# Mutating a helical minibinder against a Bacillota 5'-nucleotidase

The starting design is a three-helix minibinder of 92 residues, set against a 5'-nucleotidase from Bacillota.

Target: MKEYDYYLFDFDGTIMDTERSIKSCVIYALNFFGINEDNPDNLDGFIGPPLFQSFKRYYGVSDELANSLILKYRERYAQEGCLDCSVYDGIPEVLRELKNRGKKIAIASSKPIRFVEKISKHFGLYEYFDAVCAESFDEINSGKKLLIEKALDMLGCKDKSKAVMVGDRYLDIEGALKVGIDSAGAVFGFGTKEELENAGATWLIFNSQELLKFKPE

Starting binder: SLPEELKEKMEKMLEKKNEEFLKEKEEKIENGADEEELEELKAEFSDFLSFAMDELLLDVEDAGPDSEENIKKAEKIFASVLNTAFRKFKER

The two are predicted to dock like this:
């Protein structure tokens, strides 16, 4: 049985299920520019990769149109689309229990910090976070490694063996490895079990309750 | 929600910036940028553009978008951030 003192979380695909938010904003943007799309099942490829690459890959748009689509996406997202999401089952209970045990909780996410704050406040989760390390205008393209390092520093972590990075994509696992901390691959998120295994996740969790007690084997 | 007047101005500024982006992209190709490097630079420009849009939209929401003064302030901020993003793209 393994337990940590410092729990770092990605946000999208780990705390928040943002699939509907992403797909609805993509559909809005495409339709605004006259590209018909009304089936979210066609948009699975937009979950994870950057929007610029995805618009070009799946719809063959020019660079300029991709940038225009992204801005229309952001317009919808900022107004109401960012809140068109849900908390993964059990996450509020897990966060509360970790706090009750005296654990430190941080967000380490490439999502813009103001949206992390807005969404987490709306869903009543912000108060659980001892630190929020996310993208800001001054530090665009920081990478997961740097976000994790900053989060550990803000939490006052002196012993990396007491920290775990929880995320649903290979970048979370790779970031943890580069920093030298354990990782928990959230299979219930957007990545696959195989993706997380191949990245070298220390743990695989299939539900949020497993965060409270990691079992060997 | 975002005022319609501000939306129209932002769209026009974006259209103009996209024309500048196209011209600079063509110049980088003419100056020998390889395809992989150019794709990275285009993606970085897109990331800055996205962040600029997010900051502006959240600032407008916080400030309340109802006065002509607030609309002009938001427009100026958006233009400044677009120019910063483009300058970073151009300099790379």
């Amino acid at each position: 049985m393994k337990e940590y003192d410092y729990y770092l979380f990605d946000f999208d695909g780990t705390i928040m299920d943002t699939e509907r938010s992403i797909k609805s904003c993509v559909i809005y943007a495409l339709n605004f520019f006259g590209i018909n799309e009304d089936n979210p099942d066609n948009l699975d490829g937009f979950i994870g990769p950057p929007l610029f690459q995805s618009f070009k890959r799946y719809y063959g748009v020019s660079d300029e149109l991709a940038n225009s689509l992204i801005l229309k996406y952001r317009e919808r997202y900022a107004q109401e689309g960012c809140l068109d999401c849900s908390v993964y089952d059990g996450i509020p209970e897990v966060l509360r229990e970790l706090k009750n045990r005296g654990k430190k909780i941080a967000i380490a996410s490439s999502k813009p910090i103001r949206f992390v704050e807005k969404i987490s406040k709306h869903f009543g989760l912000y108060e659980y976070f001892d630190a929020v390390c996310a993208e800001s205008f001054d530090e665009i393209n920081s990478g997961k490694k740097l976000l994790i390092e900053k989060a550990l520093d803000m939490l006052g972590c002196k012993d990396k063996s007491k920290a775990v990075m929880v995320g649903d994509r290979y970048l979370d696992i790779e970031g943890a490895l580069k920093v030298g901390i354990d990782s928990a691959g959230a299979v219930f998120g957007f990545g696959t079990k195989e993706e997380l295994e191949n990245a070298g996740a220390t743990w695989l969790i299939f539900n949020s309750q497993e965060l409270l007690k990691f079992k060997p084997e | 929600s975002l005022p319609e007047e501000l939306k129209e101005k932002m769209e026009k500024m974006l259209e103009k910036k996209n024309e500048e982006f196209l011209k600079e992209k063509e110049e980088k190709i003419e100056n020998g940028a390889d395809e992989e490097e150019l794709e990275e630079l285009k993606a970085e420009f897109s990331d800055f553009l996205s962040f600029a849009m997010d900051e502006l939209l959240l600032d407008v929401e916080d400030a309340g978008p109802d006065s002509e003064e607030n609309i002009k302030k938001a427009e100026k901020i958006f233009a400044s951030v677009l120019n910063t993003a483009f300058r970073k793209f151009k300099e790379r």

All structures and binding outcomes here are computed predictions; nothing has been measured.

The binder's second helix makes most of the contact. It runs from the target's Phe52 and Asn67, past Leu71 and Arg74, to Phe115, where its acidic end meets target Arg114 and Lys118. The first helix lies along target Asp63 to Glu75, and the third touches target Phe137. Each mutant is compared with the baseline, the best design so far.

## Ser46Phe

Binder Ser46 rests against target Phe52 and hydrogen-bonds to Asn67. With phenylalanine here, the design is predicted to bind much worse. No reliable pose emerges; the ring cannot make the hydrogen bond and is probably too large for the space.

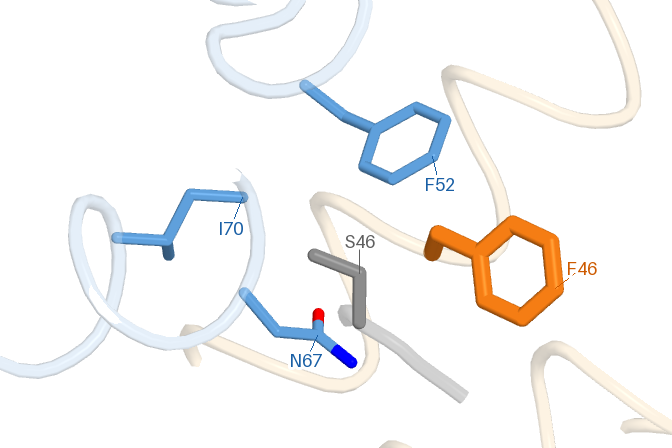
Ser46Phe near target Phe52, Asn67 and Ile70, with the old side chain gray, the new one orange and target residues blue. Dashes in these pictures mark polar contacts in a single prediction; the text follows the consensus of the predictions, so the two can differ.

## Phe51Trp

Binder Phe51 sits among target Pro112, Glu135, Ser136, Phe137 and Ile140. Enlarging it to tryptophan makes predicted binding much worse. The indole keeps the same neighbors, while the first helix loses its contacts with target Lys72 and Glu75. The larger ring may disturb this pose, but the local contacts offer no clear explanation.

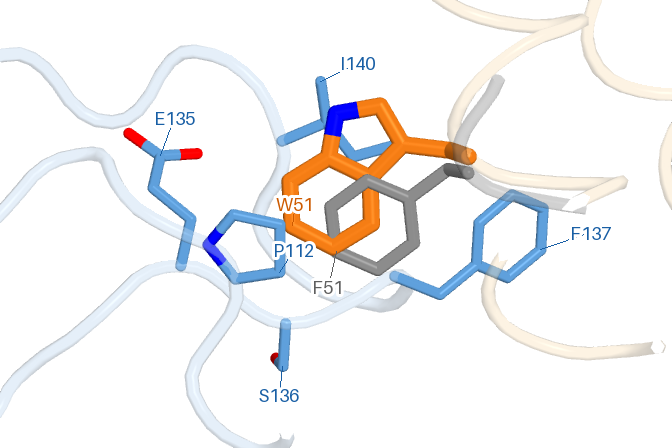
Phe51Trp with target Pro112, Glu135, Ser136, Phe137 and Ile140.

## Phe21Asp and Leu49Tyr

Binder Phe21 leans on target Asp63 and Glu64, while Leu49 only grazes Asn67. The double mutant is predicted to bind much worse, and its placement is uncertain. An aspartate beside those carboxylates could be repelled, though the bulkier tyrosine may also contribute.

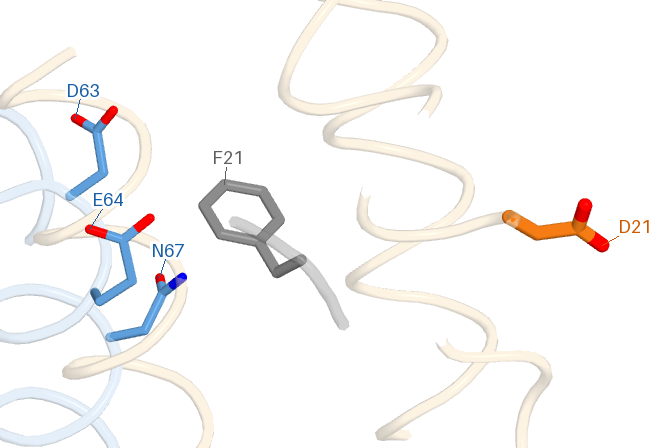
Phe21Asp, overlaid on the earlier pose, with target Asp63, Glu64 and Asn67.

## Met53Leu and Asp54Ala

Binder Met53 contacts target Leu71 and Arg74; Asp54 lies against Arg74 and Phe115 and forms a salt bridge with the arginine. This pair is predicted to bind much better and becomes the baseline.

The pose shifts. Leu53 stays on Leu71, and Ala54 touches Arg74 and Phe115 without the salt bridge. Binder Ser50 now hydrogen-bonds to Arg74, binder Ala43 reaches target Phe52 and Gln53, and the first helix lets go of target Lys72 and Glu75. Compact nonpolar side chains may let the second helix seat better, but neither mutation can be credited alone.

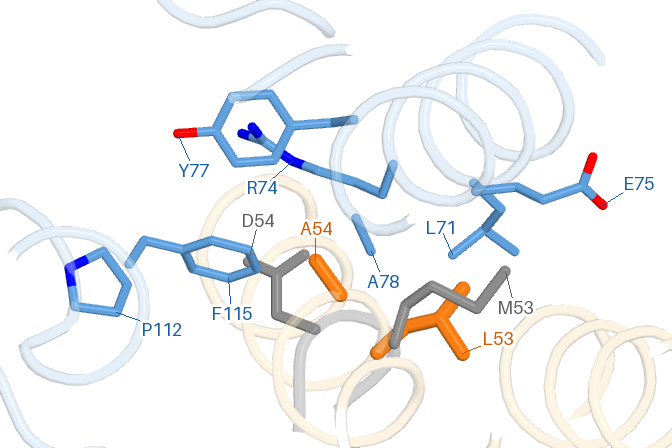
Asp54Ala and Met53Leu with target Leu71, Arg74, Glu75, Tyr77, Ala78, Pro112 and Phe115.

## Glu39Leu and Asp59Ser

Both binder acids make salt bridges: Glu39, which also lies near target Asp63, with Lys56, and Asp59 with Arg114. Predicted binding is much worse when they are replaced. Leu39 finds target Phe52 and Ser59 hydrogen-bonds to Arg114, apparently poor compensation for the lost charge pairing.

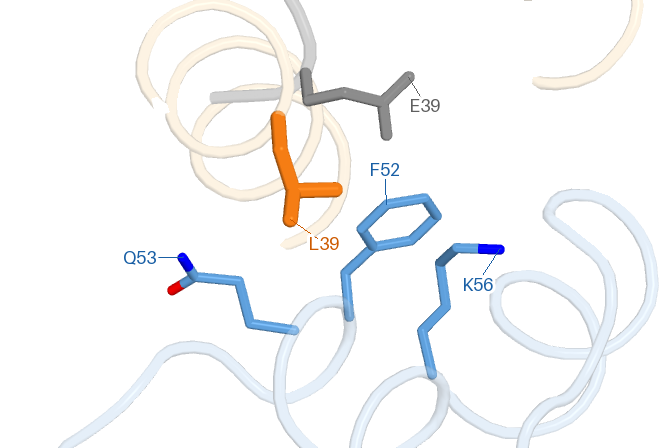
Glu39Leu with target Phe52, Gln53 and Lys56.

## Ala43Arg and Leu58Tyr

Binder Ala43 nestles against target Pro50, Phe52 and Gln53, and Leu58 against Arg114, Phe115 and Lys118. The mutant is predicted to bind much worse. It has no dependable pose, perhaps because one or both larger side chains crowd the interface.

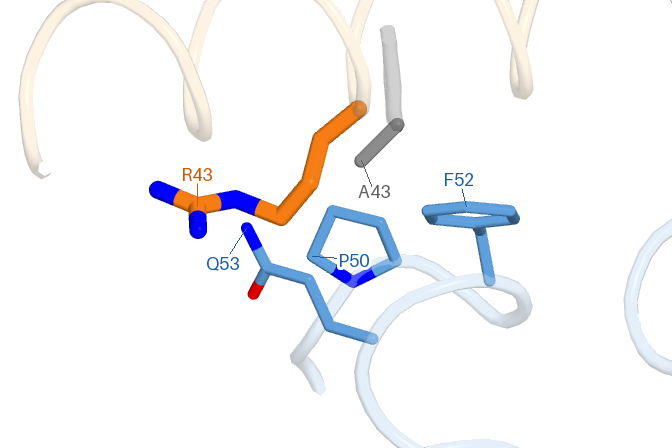
Ala43Arg, superimposed on the earlier pose, with target Pro50, Phe52 and Gln53.

## Phe51Leu and Glu55Tyr

In the current pose, binder Phe51 touches target Arg74, Tyr77 and Pro112, and Glu55 touches Arg114 and Phe137. Together these substitutions are predicted to bind much worse, leaving the docking unresolved. Losing the aromatic ring at 51 or the negative charge beside Arg114 could each be responsible.

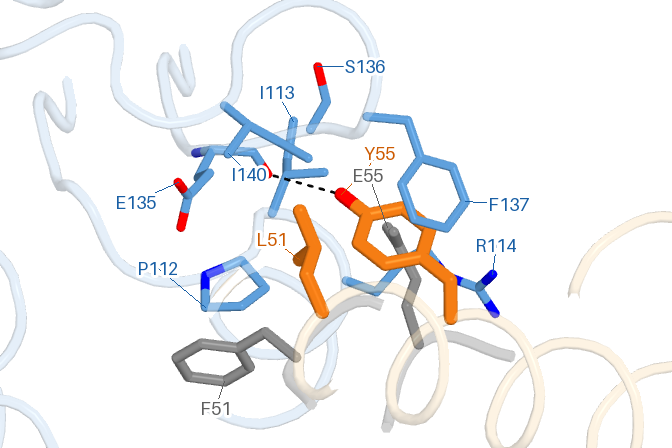
Glu55Tyr and Phe51Leu with target Pro112, Ile113, Arg114, Glu135, Ser136, Phe137 and Ile140.

## Glu75Gln and Phe78His

On the third helix, binder Glu75 pairs with target Lys72 but also abuts the target's own Glu75. Binder Phe78 covers target Leu71. Again the prediction is for much worse binding, with no trustworthy pose. Histidine is plausibly too polar a partner for Leu71, although its effect cannot be separated from the glutamine's.

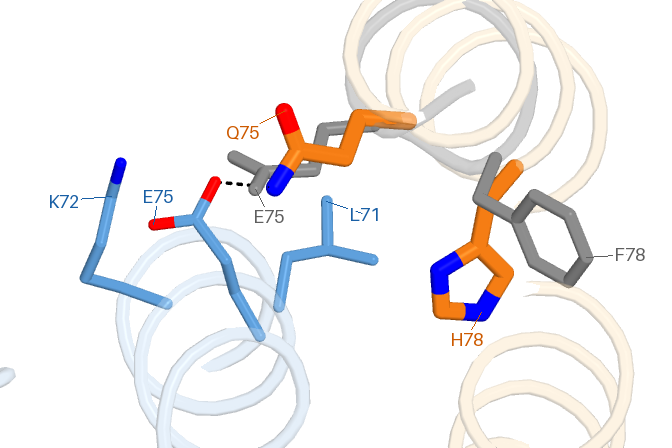
Glu75Gln and Phe78His with target Leu71, Lys72 and Glu75.

## Leu82Ala

Binder Leu82, also on the third helix, contacts target Asn67 and Leu71. Trimmed to alanine, it gives a design predicted to bind better, which is carried forward. Ala82 keeps only Leu71, while binder Phe51 trades target Arg74 and Tyr77 for Glu135 and Ser136. Removing bulk may let the helices settle more comfortably.

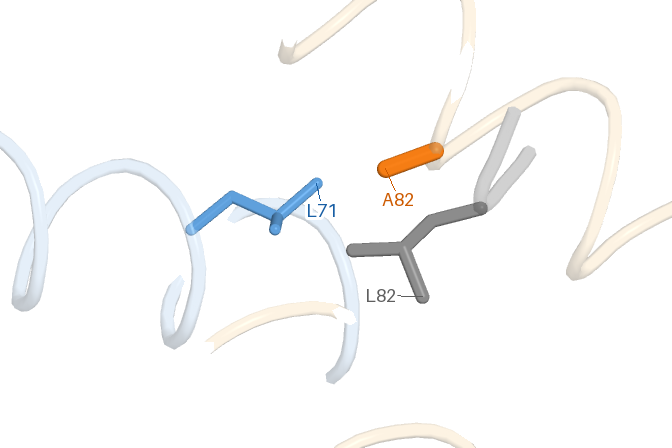
Leu82Ala beside target Leu71, with the old binder laid onto the new pose.

## Asp47Glu and Lys90His

Binder Asp47 just brushes target Arg74, whereas Lys90 forms salt bridges with Asp63 and Glu64. This mutant is predicted to bind worse. Glu47 remains marginal, His90 offers hydrogen bonds in place of the bridges, and binder Ala82 slips off target Leu71. Losing a positive charge at this acidic patch is the likelier cause.

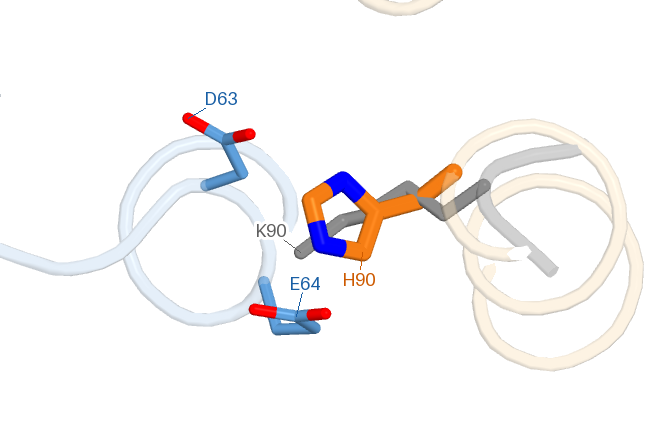
Lys90His with target Asp63 and Glu64.

## Glu55Lys and Leu58Val

Binder Glu55 makes a salt bridge with target Arg114. Leu58 lies on Arg114 and Phe115, with a backbone hydrogen bond to the arginine. Much worse binding is predicted for the pair, and no convincing pose is found. Lysine probably repels Arg114, and valine is shorter and less suited to a helix than leucine.

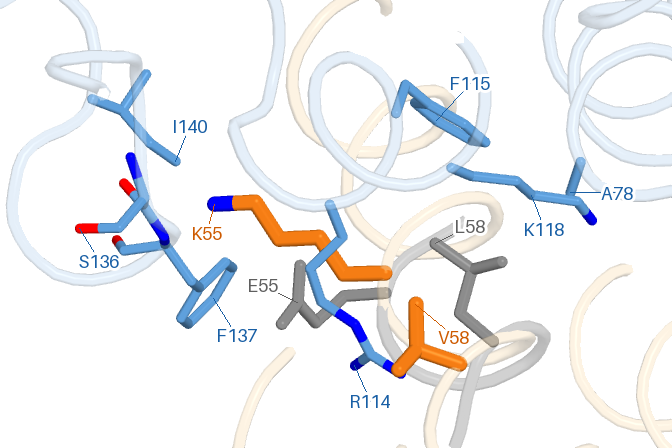
Glu55Lys and Leu58Val, placed on the earlier pose, with target Ala78, Arg114, Phe115, Lys118, Ser136, Phe137 and Ile140.

## Asp59Arg

This mutation reverses the charge of binder Asp59, a salt-bridge partner of target Arg114. It is predicted to bind much worse. Arg59 touches Arg114 and Phe137, putting like charges together, and at the helix's other end binder Ala43 leaves target Phe52. Taken with the Asp59Ser mutant, this suggests that the negative charge matters.

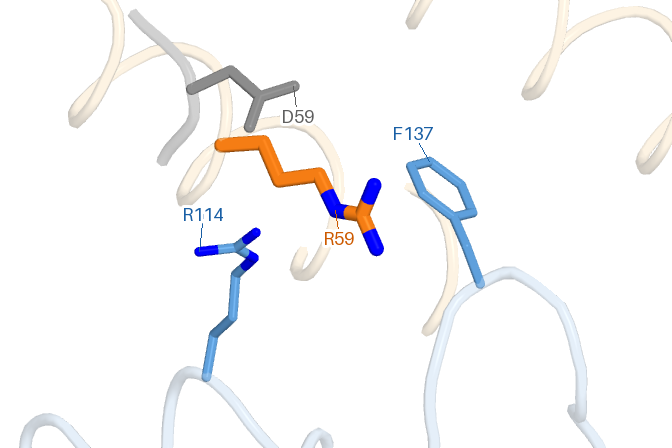
Asp59Arg with target Arg114 and Phe137.

## Phe51Trp and Glu75Gln

Binder Phe51 now contacts target Pro112, Glu135, Ser136, Phe137 and Ile140, and binder Glu75 still presses against target Glu75. The combination is predicted to bind better and takes over as the baseline.

Trp51 reaches target Arg74, Tyr77 and Phe115 while keeping Pro112 and Phe137. Gln75 removes the like-charge pairing and hydrogen-bonds to target Gln79. Each mutation appeared earlier in a mutant that fared badly, so context seems important: the indole now occupies a different niche, and the glutamine comes without Phe78His. Their separate contributions are unknown.

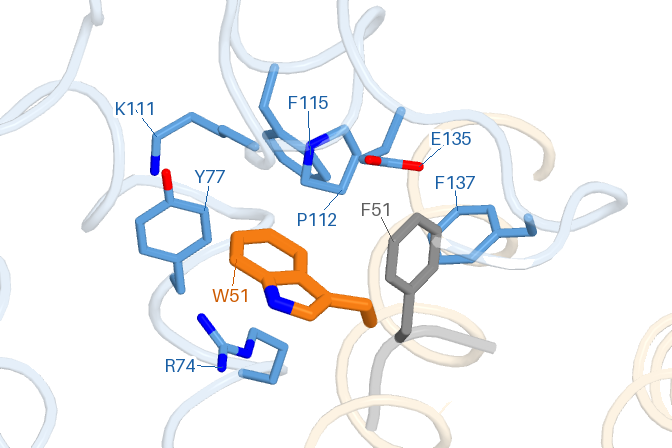
Phe51Trp with target Arg74, Tyr77, Lys111, Pro112, Phe115, Glu135 and Phe137.

## Lys42Pro and Leu57Met

Binder Lys42 lies on target Phe52 and pairs with Asp63, close to the like-charged Lys56. Binder Leu57 touches target Glu75 and Ala78. Predicted binding is worse for this mutant. Met57 extends to target Gln79, but Pro42 keeps only Phe52, and binder Glu39 and Lys90 lose their bridges to target Lys56 and Glu64, respectively. Proline may distort the helix.

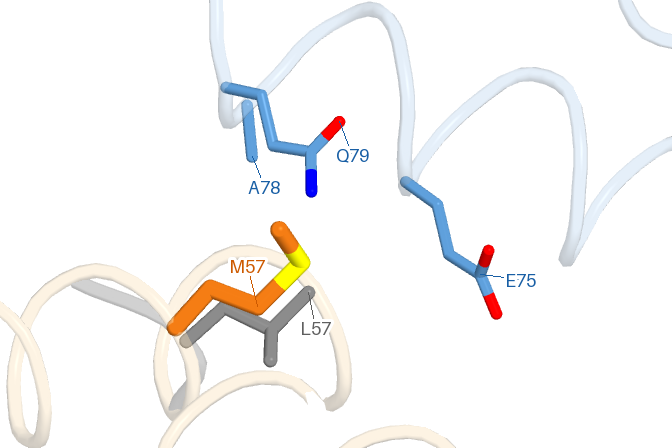
Leu57Met with target Glu75, Ala78 and Gln79.

## Lys42Tyr and Asp47Gln

Binder Lys42 has those same contacts, and Asp47 forms a salt bridge with target Arg74 in this baseline. The mutant is predicted to bind about as well, so the baseline stays. Tyr42 retains only target Phe52, and Gln47 makes no stable contact. Neither salt bridge seems essential, which supports the idea that proline's effect on the backbone mattered more than losing the lysine.

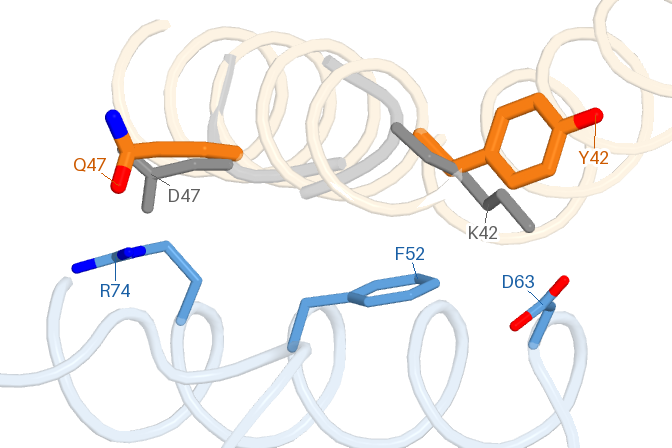
Lys42Tyr and Asp47Gln with target Phe52, Asp63 and Arg74.

## What this target wants

The best design carries Phe51Trp, Met53Leu, Asp54Ala, Glu75Gln and Leu82Ala. It is predicted to bind much better than the start, with a confidently modelled interface.

Final binder: SLPEELKEKMEKMLEKKNEEFLKEKEEKIENGADEEELEELKAEFSDFLSWALAELLLDVEDAGPDSEENIKKAQKIFASVANTAFRKFKER

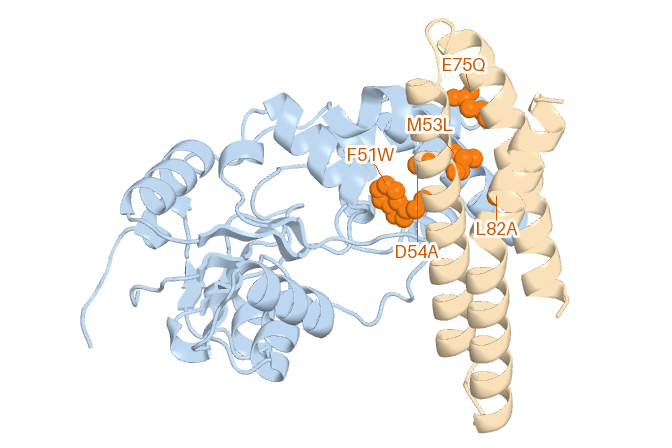
The final complex, with the target pale blue, the binder pale orange and side chains changed from the start as orange spheres.

The predictions favor a second helix with small residues where it runs close to the target: binder Ala43 and Ser46 at target Phe52, and Ser50 and Ala54 at Arg74. Binder Leu53, Leu57 and Leu58 supply nonpolar contact from target Leu71 to Phe115. Position 51 appears to need an aromatic ring, with tryptophan favored only in the later setting, where it reaches target Tyr77 and Phe115. On the third helix, the favored design has a small Ala82 by target Leu71 and a neutral Gln75 facing target Glu75.

Around this core, the models prefer complementary charges: binder acids, particularly Asp59, near target Arg114, Glu39 near Lys56, and Lys90 at Asp63 and Glu64. The charges at binder 42 and 47 look more dispensable. The clearest things to avoid are bulk at 46 and positive charge facing Arg114. From paired mutations, and so less certainly, the predictions also disfavor a large residue at 43, replacing Leu58 or Phe78, and proline within the second helix.